Designing a minibinder against a Rhodobacterales protein-tyrosine-phosphatase

The binder covers a short helix and the adjoining loop on a protein-tyrosine-phosphatase from Rhodobacterales. The helix offers mostly nonpolar side chains, while the loop is polar.

Target sequence: MTVIHAVPVGGGILAIAPLPGSDGDYAGDLEHIHGWAPAMVLSLTTLAEMVAVGAQDLGAHLHDKGTRWVHLPLEDFGAPDADFEERWPAVRDSAVRALMGGGRVLVHCRGGCGRSGMVALRLMIEAGEAPDEALARLRGVRPCAVETDGQMDWAMAARRGAAVFLRHAH

Starting binder, 77 residues: GKPLRFTKQDIKDIEKAVLKGDEEAVERFIDLLARRAPPEDQEKRRESYRKAFKKIPSNEELAQLFVAILEILNKSQ

Co-folded model of the target and the binder:
Amino acid sequence: MTVIHAVPVGGGILAIAPLPGSDGDYAGDLEHIHGWAPAMVLSLTTLAEMVAVGAQDLGAHLHDKGTRWVHLPLEDFGAPDADFEERWPAVRDSAVRALMGGGRVLVHCRGGCGRSGMVALRLMIEAGEAPDEALARLRGVRPCAVETDGQMDWAMAARRGAAVFLRHAH
Amino acid sequence: GKPLRFTKQDIKDIEKAVLKGDEEAVERFIDLLARRAPPEDQEKRRESYRKAFKKIPSNEELAQLFVAILEILNKSQ
């Protein structure tokens, strides 16, 4: 069964995990996610990665249970490109709103380390956490979180509390 | 089951067939992927792959996807 590595953020719970099906049991991994009952799942894997483990229907299966699914693919060991950056503010705001509302947000990549660690760290900082404390907390539950310098640079470029001001604006 | 191994030439041959719109090559690849599942799940897997690949808007993108899948499968085994 896939392990969900969770930290409290903004009154909710943020978690990172491997791609459902990576352990050879997509159906069991999916049922585990359903039982965890996330408000939102953010998938960072490419379609090719998802097909390779039989996870190509993940979005439809989550939608069938009322879970919001967002697909924001990155290459393995990759850092965000221009397309990812264009979509990020809306995805970030949605995730942080779910967390501030007490909800659970799941972020996954292939291994649950690099890409998902990068995004989780960025969300923590944009939700108001100090960057060094956020990284320490995240690596406390997932030691491999954030694998490359490019991933670290992107996450650490976050403006602390960026999503908190949206909550107060209106 | 046994690991699947694809040579660089196998990958090029599949890429060329998909670029030409060879629907039989696409169906053979779907069957190859589905056989990785337990026998009772294979037909559901075939239909799932067909739906996923029909959404790909061009032969070039589909070929790139198949190459990427093959490279991942070679590394995973």

The target's helix presents L47, A48, E49, V51 and A52, and its loop G54, Q56 and D57. The binder's fourth helix lays L65, I69, I72 and L73 along the target helix. From the binder's third helix, Y49 and F53 meet target V51, and S48 hydrogen-bonds to target Q56 and D57.

All structures here are computed, so every effect on binding is a prediction rather than a measurement. Each variant makes substitutions in the working design, meaning the best binder so far, and is compared with it.

1. Would you keep the Y49R variant or drop it? Result: Drop it; predicted binding suffers. Like the tyrosine, the arginine rests against target V51 and Q56, and it adds a hydrogen bond to the V51 backbone. Binder R36 meanwhile loses its bond to the backbone of target A52. A flexible, charged side chain may fit here less well than the ring.

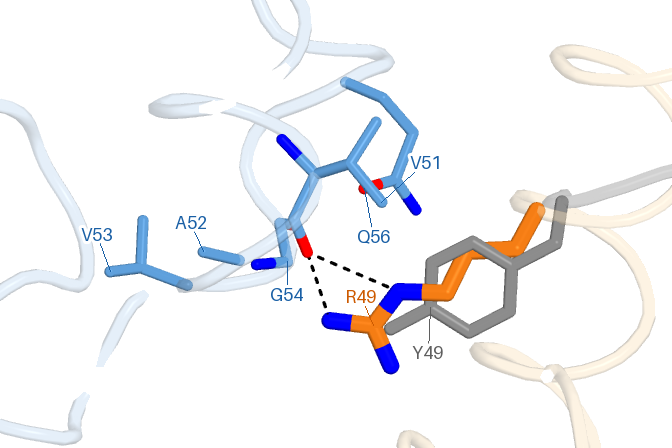
Y49R near target V51, G54 and Q56, with the old side chain gray, the new one orange and target residues blue. Only one of the repeated predictions is pictured each time, with dashes for its possible hydrogen bonds; the text follows the consensus of the predictions, so the two can differ.

2. Does L65M make the binder–target association less stable? Result: Yes, it is predicted to become much less stable. Methionine in the fourth helix meets target L47 and A48 just as leucine does, so the contacts do not explain the loss. Leucine's branched shape may matter.

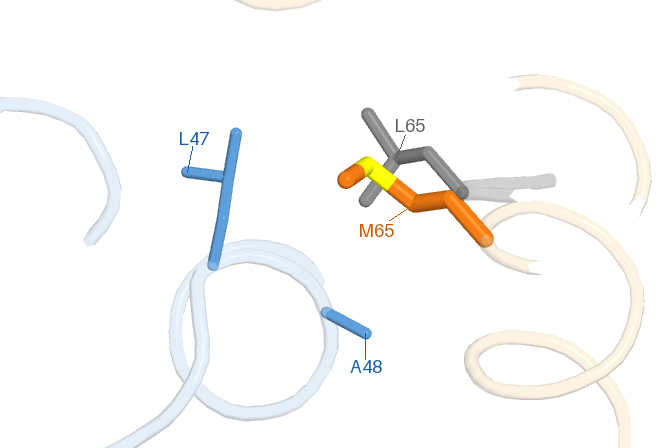
L65M beside target L47 and A48.

3. What is the binding verdict on S48L+A52S+I56T+I72A? Result: Unfavorable, with far weaker binding predicted. The variant has no reliable placement on the target. It removes the hydroxyl that bonds to target Q56 and D57 and trims the side chain covering target A48, E49 and A52. Either could hurt, but the four substitutions cannot be separated.

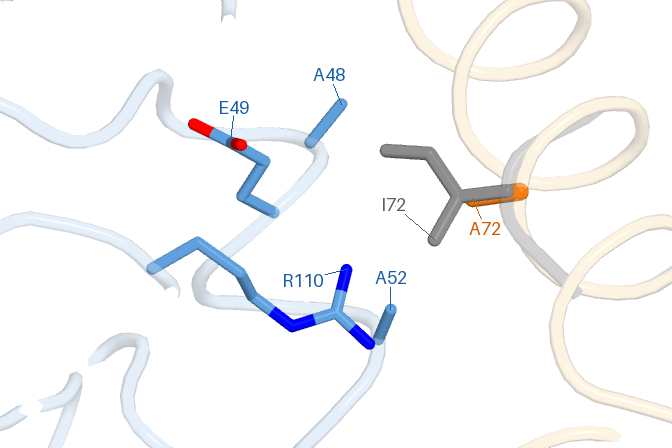
I72A, laid onto the earlier design's pose, with target A48, E49 and A52.

4. Relative to the working design, would L65R be expected to raise or lower binding? Result: Lower it sharply, most likely. The leucine sits against target L47 and A48, whereas with arginine the binding position becomes uncertain. These nonpolar residues offer a charge no partner, which may add to any mismatch in shape.

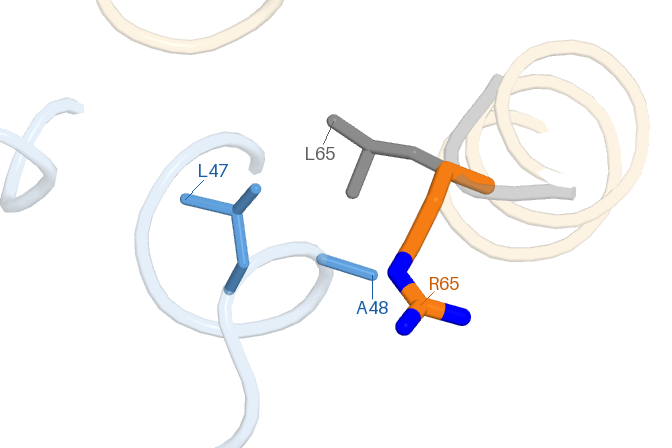
L65R with target L47 and A48.

5. Does predicted binding get worse or better with Y49Q? Result: Most likely neither. Glutamine gives up the tyrosine's contact with target V51 and only grazes Q56. Binder R45, a turn away in the third helix, settles against target G54 and may compensate. The working design keeps its tyrosine.

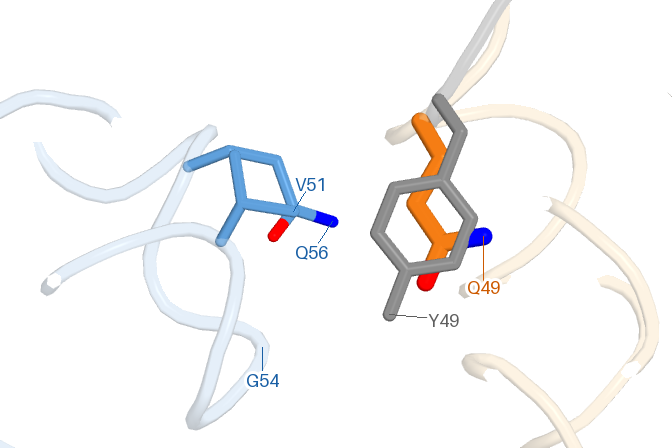
Y49Q near target V51, G54 and Q56.

6. Which label fits R36I+S48Q+A68F+I69W: beneficial, detrimental or neutral? Result: Strongly detrimental, by prediction. No dependable complex emerges. Both of the binder's hydrogen-bonding residues are replaced, and two large rings enter the fourth helix facing target A48 and V51. Crowding is plausible, though no single substitution can be blamed.

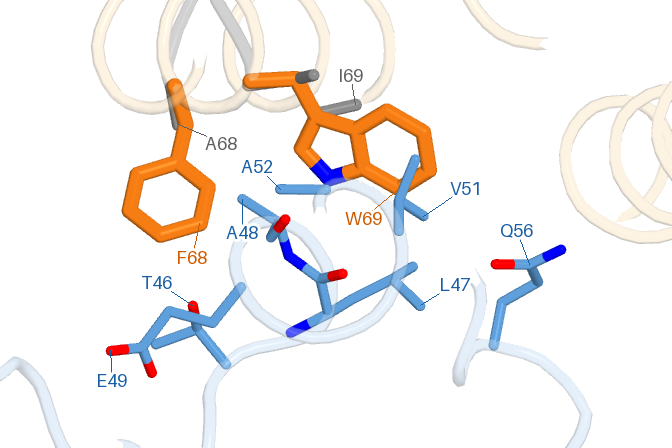
I69W and A68F, laid onto the earlier design's pose, near target A48, V51 and A52.

7. Would you keep or drop I56Y? Result: Drop it; modeled binding suffers badly. In this binder loop, isoleucine only brushes target L47, while tyrosine presses against it. Binder F53 also loses its contact with target V51. The bulky ring may disturb its surroundings, but the contacts alone do not account for so large a loss.

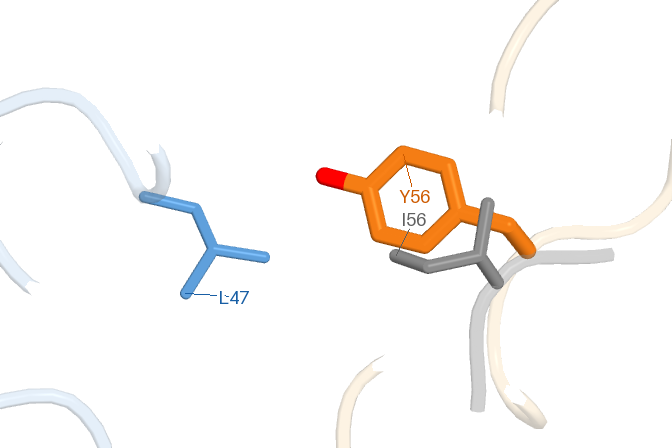
I56Y beside target L47.

8. Does R36K+F53L+I69K+L73I make the association less stable? Result: Yes, much less stable in the prediction. All four original residues contact the target, and the variant finds no convincing position on it. Putting lysine against nonpolar target A48 and V51 is one suspect, although nothing isolates its effect.

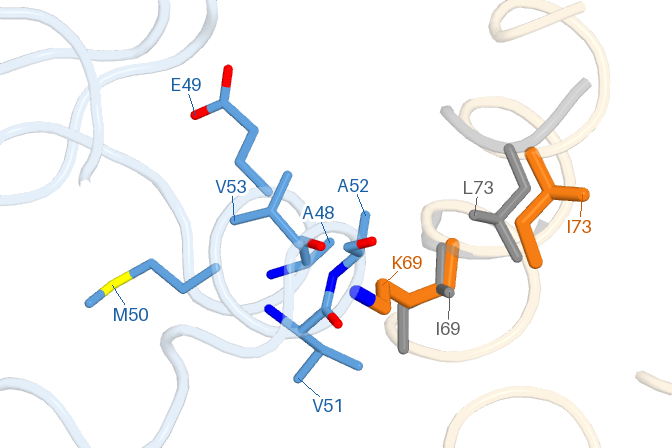
I69K and L73I, laid onto the earlier design's pose, near target A48, V51 and A52.

9. What is the verdict on binder A52L? Result: Favorable, with stronger binding predicted. This third-helix alanine makes no lasting contact, but leucine reaches target L47 and Q56. Filling that space with a nonpolar side chain apparently outweighs the loss of binder F53's contact with target V51. A52L enters the working design.

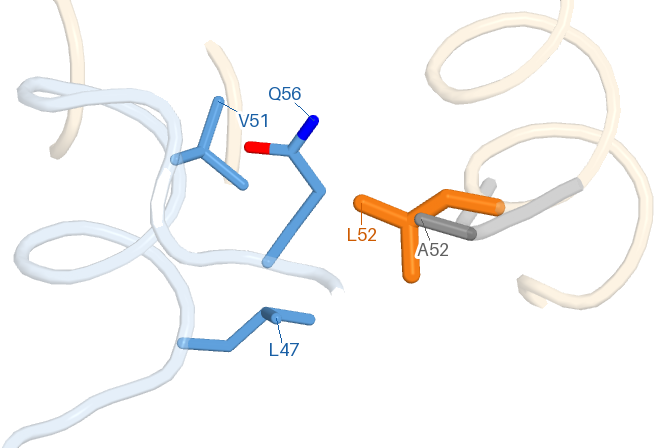
Binder A52L with target L47, V51 and Q56.

10. Would L33A+R45Q+L52P+F53A be expected to raise or lower binding? Result: Lower it greatly, most likely. How this variant sits on the target is unclear. Proline replaces the leucine that reaches target L47 and Q56 and could distort the third helix. The other substitutions shorten side chains that only skim the target, and their share of the loss is unknown.

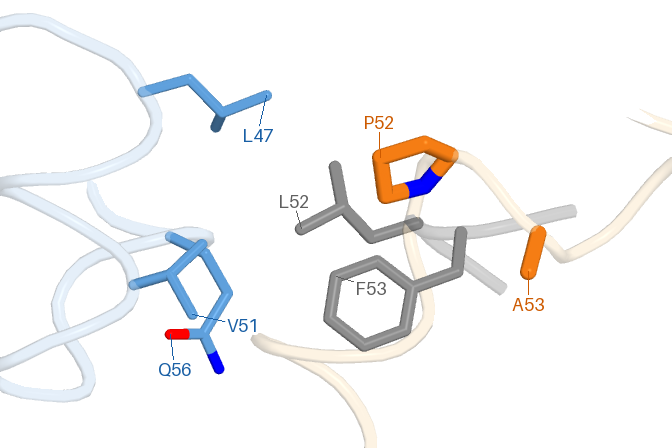
L52P and F53A, laid onto the earlier design's pose, with target L47, V51 and Q56.

11. Does predicted binding get worse or better with L73M? Result: Probably neither. Both fourth-helix side chains rest on target A52. Binder L33 and R36 gain contacts with target V51, while binder S48 loses its hydrogen bond to target Q56, so the changes may cancel. Leucine stays.

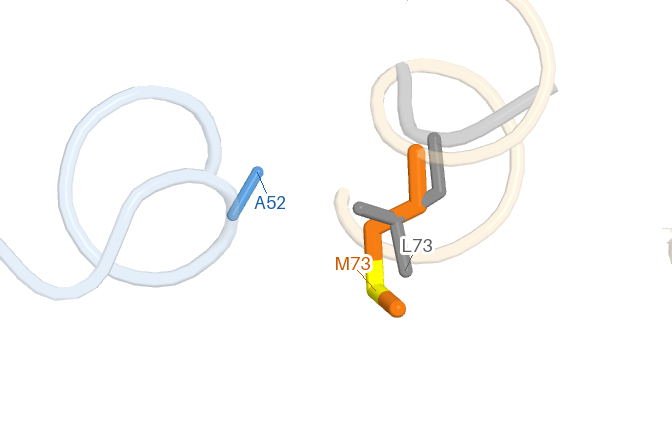
L73M beside target A52.

12. Is I69T beneficial, detrimental or neutral? Result: Beneficial, according to the prediction. Isoleucine lies against target A48 and V51, whereas the smaller threonine meets target A52. Binder Y49 gains a hydrogen bond to the target V51 backbone, as binder R36 loses its bond to target A52. Less bulk may let the helices seat more comfortably. I69T joins the working design.

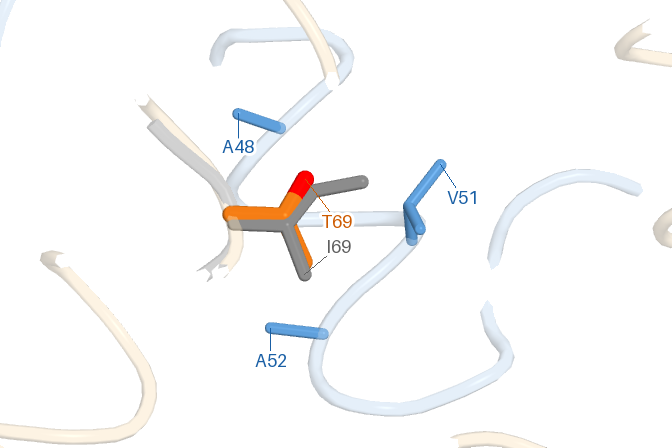
I69T with target A48, V51 and A52.

13. Would you keep or drop Y49L? Result: Drop it; binding is predicted to weaken. Leucine still meets target Q56 but loses both the packing and the hydrogen bond at target V51. Binder R45 takes over bonding to that backbone, apparently without making up the difference. Since glutamine is tolerated in an earlier design, an uncharged polar tip may suit this position.

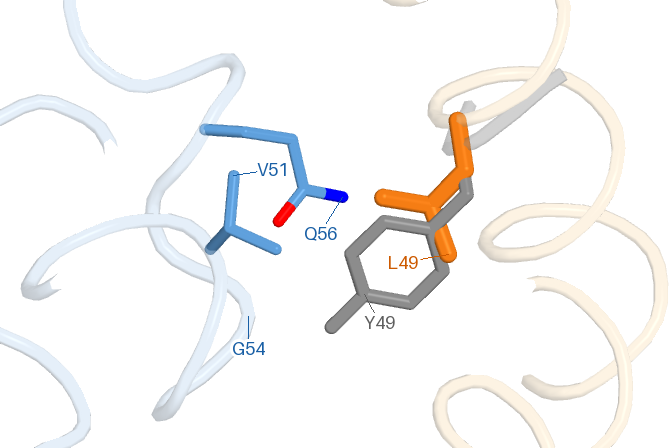
Y49L near target V51, G54 and Q56.

14. Does I56M+A68E+I72V+K75R make the association less stable? Result: No, it is predicted to become more stable. Binder V72 covers target A48, E49 and A52 as isoleucine does, and binder E68 grazes target A48 much like alanine. Neither M56 nor R75 of the binder holds a steady contact. The contacts leave the gain unexplained, and all four substitutions enter the working design together.

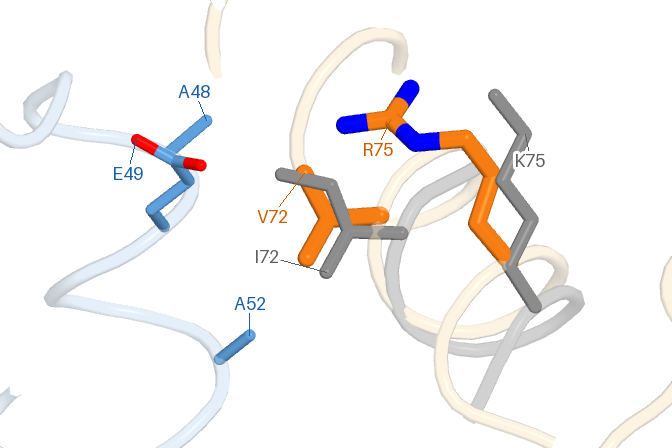
I72V and K75R near target A48, E49 and A52.

15. What is the binding verdict on R45K? Result: Indifferent, with no real change predicted. Lysine keeps the arginine's positive charge and its contact with target G54. Both it and binder Y49 gain hydrogen bonds to the G54 backbone, perhaps worth little where water competes for them. Arginine stays.

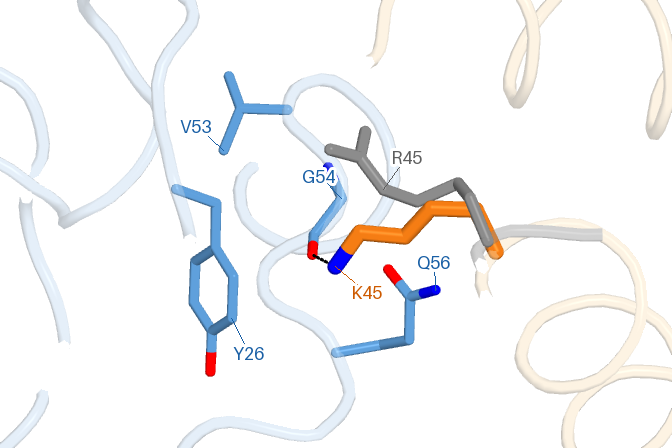
R45K near target V53, G54 and Q56.

16. Would T69F be expected to raise or lower binding? Result: Lower it by a wide margin, most likely. Threonine by now touches target V51 and A52. Phenylalanine meets A48 and V51 instead, and binder V72 loses its contact with target A48. The ring probably props the helices apart, consistent with threonine's advantage over isoleucine.

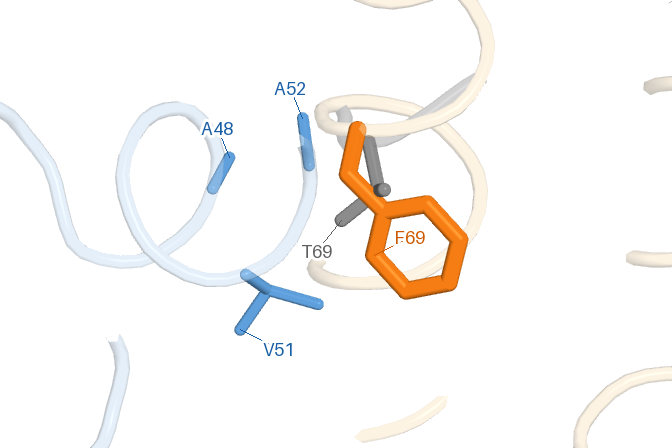
T69F with target A48, V51 and A52.

17. Does predicted binding get worse or better with L33Q+L65F+E68D+L73V? Result: Far worse, most likely. The variant lacks a trustworthy bound arrangement. A ring replaces the leucine that fits against target L47, A48 and V51, and a shorter side chain faces target A52. The earlier losses at binder position 65 make L65F a suspect, without singling it out.

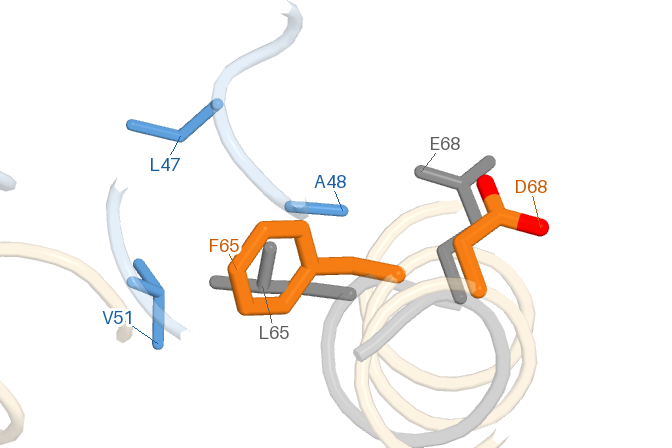
L65F and E68D near target L47, A48 and V51.

18. Which label fits L52M: beneficial, detrimental or neutral? Result: Neutral, as predicted. In the current working design the leucine rests on target Q56, and methionine also reaches target L47 and V51. Its greater flexibility may offset the wider contact. Leucine is retained.

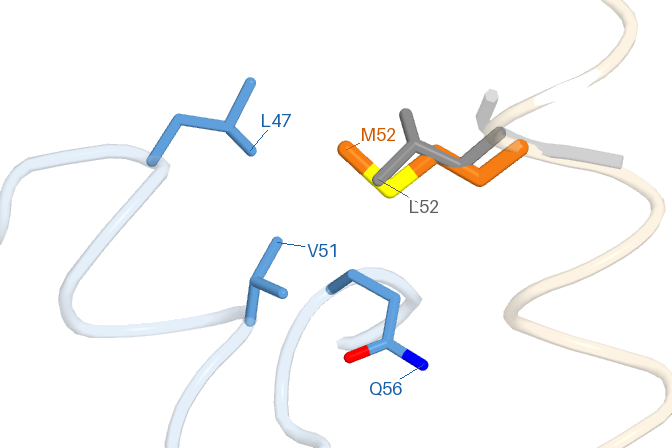
L52M with target L47, V51 and Q56.

The best design is variant 14, which carries A52L+I56M+A68E+I69T+I72V+K75R. It is predicted to bind far better than the starting binder, and its interface is modeled with confidence.

Final binder: GKPLRFTKQDIKDIEKAVLKGDEEAVERFIDLLARRAPPEDQEKRRESYRKLFKKMPSNEELAQLFVETLEVLNRSQ

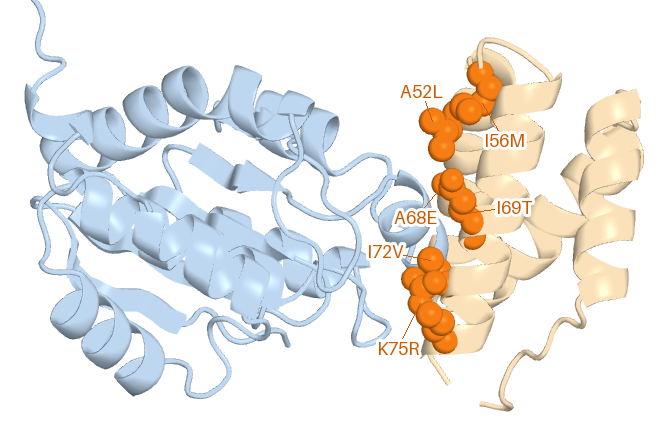
The whole final complex, with the target pale blue, the binder pale orange and side chains that differ from the start as orange spheres.

What does this target want from a binder? Along its helix, the predictions favor compact side chains. Binder L65 covers target L47, A48 and V51, and even methionine is a poor replacement. Binder position 69 does best with threonine, facing target V51 and A52. Binder V72 suffices to span target A48, E49 and A52, and position 73 accepts leucine or methionine against target A52.

Toward the target's loop, the predictions favor leucine or methionine over alanine at binder position 52, beside target Q56. Binder Y49 supplies packing and a hydrogen bond to the target V51 backbone, with glutamine the only alternative that holds level. Binder position 45 takes arginine or lysine against target G54. Binder S48 bonds to target Q56 and D57, though its value is never tested alone, nor is the possible repulsion between binder D41 and nearby target D25.

The predictions argue against aromatic bulk at binder positions 56 and 69, arginine at 49 or 65, and leucine at 49. They seem to reward a comfortable fit more than extra contacts.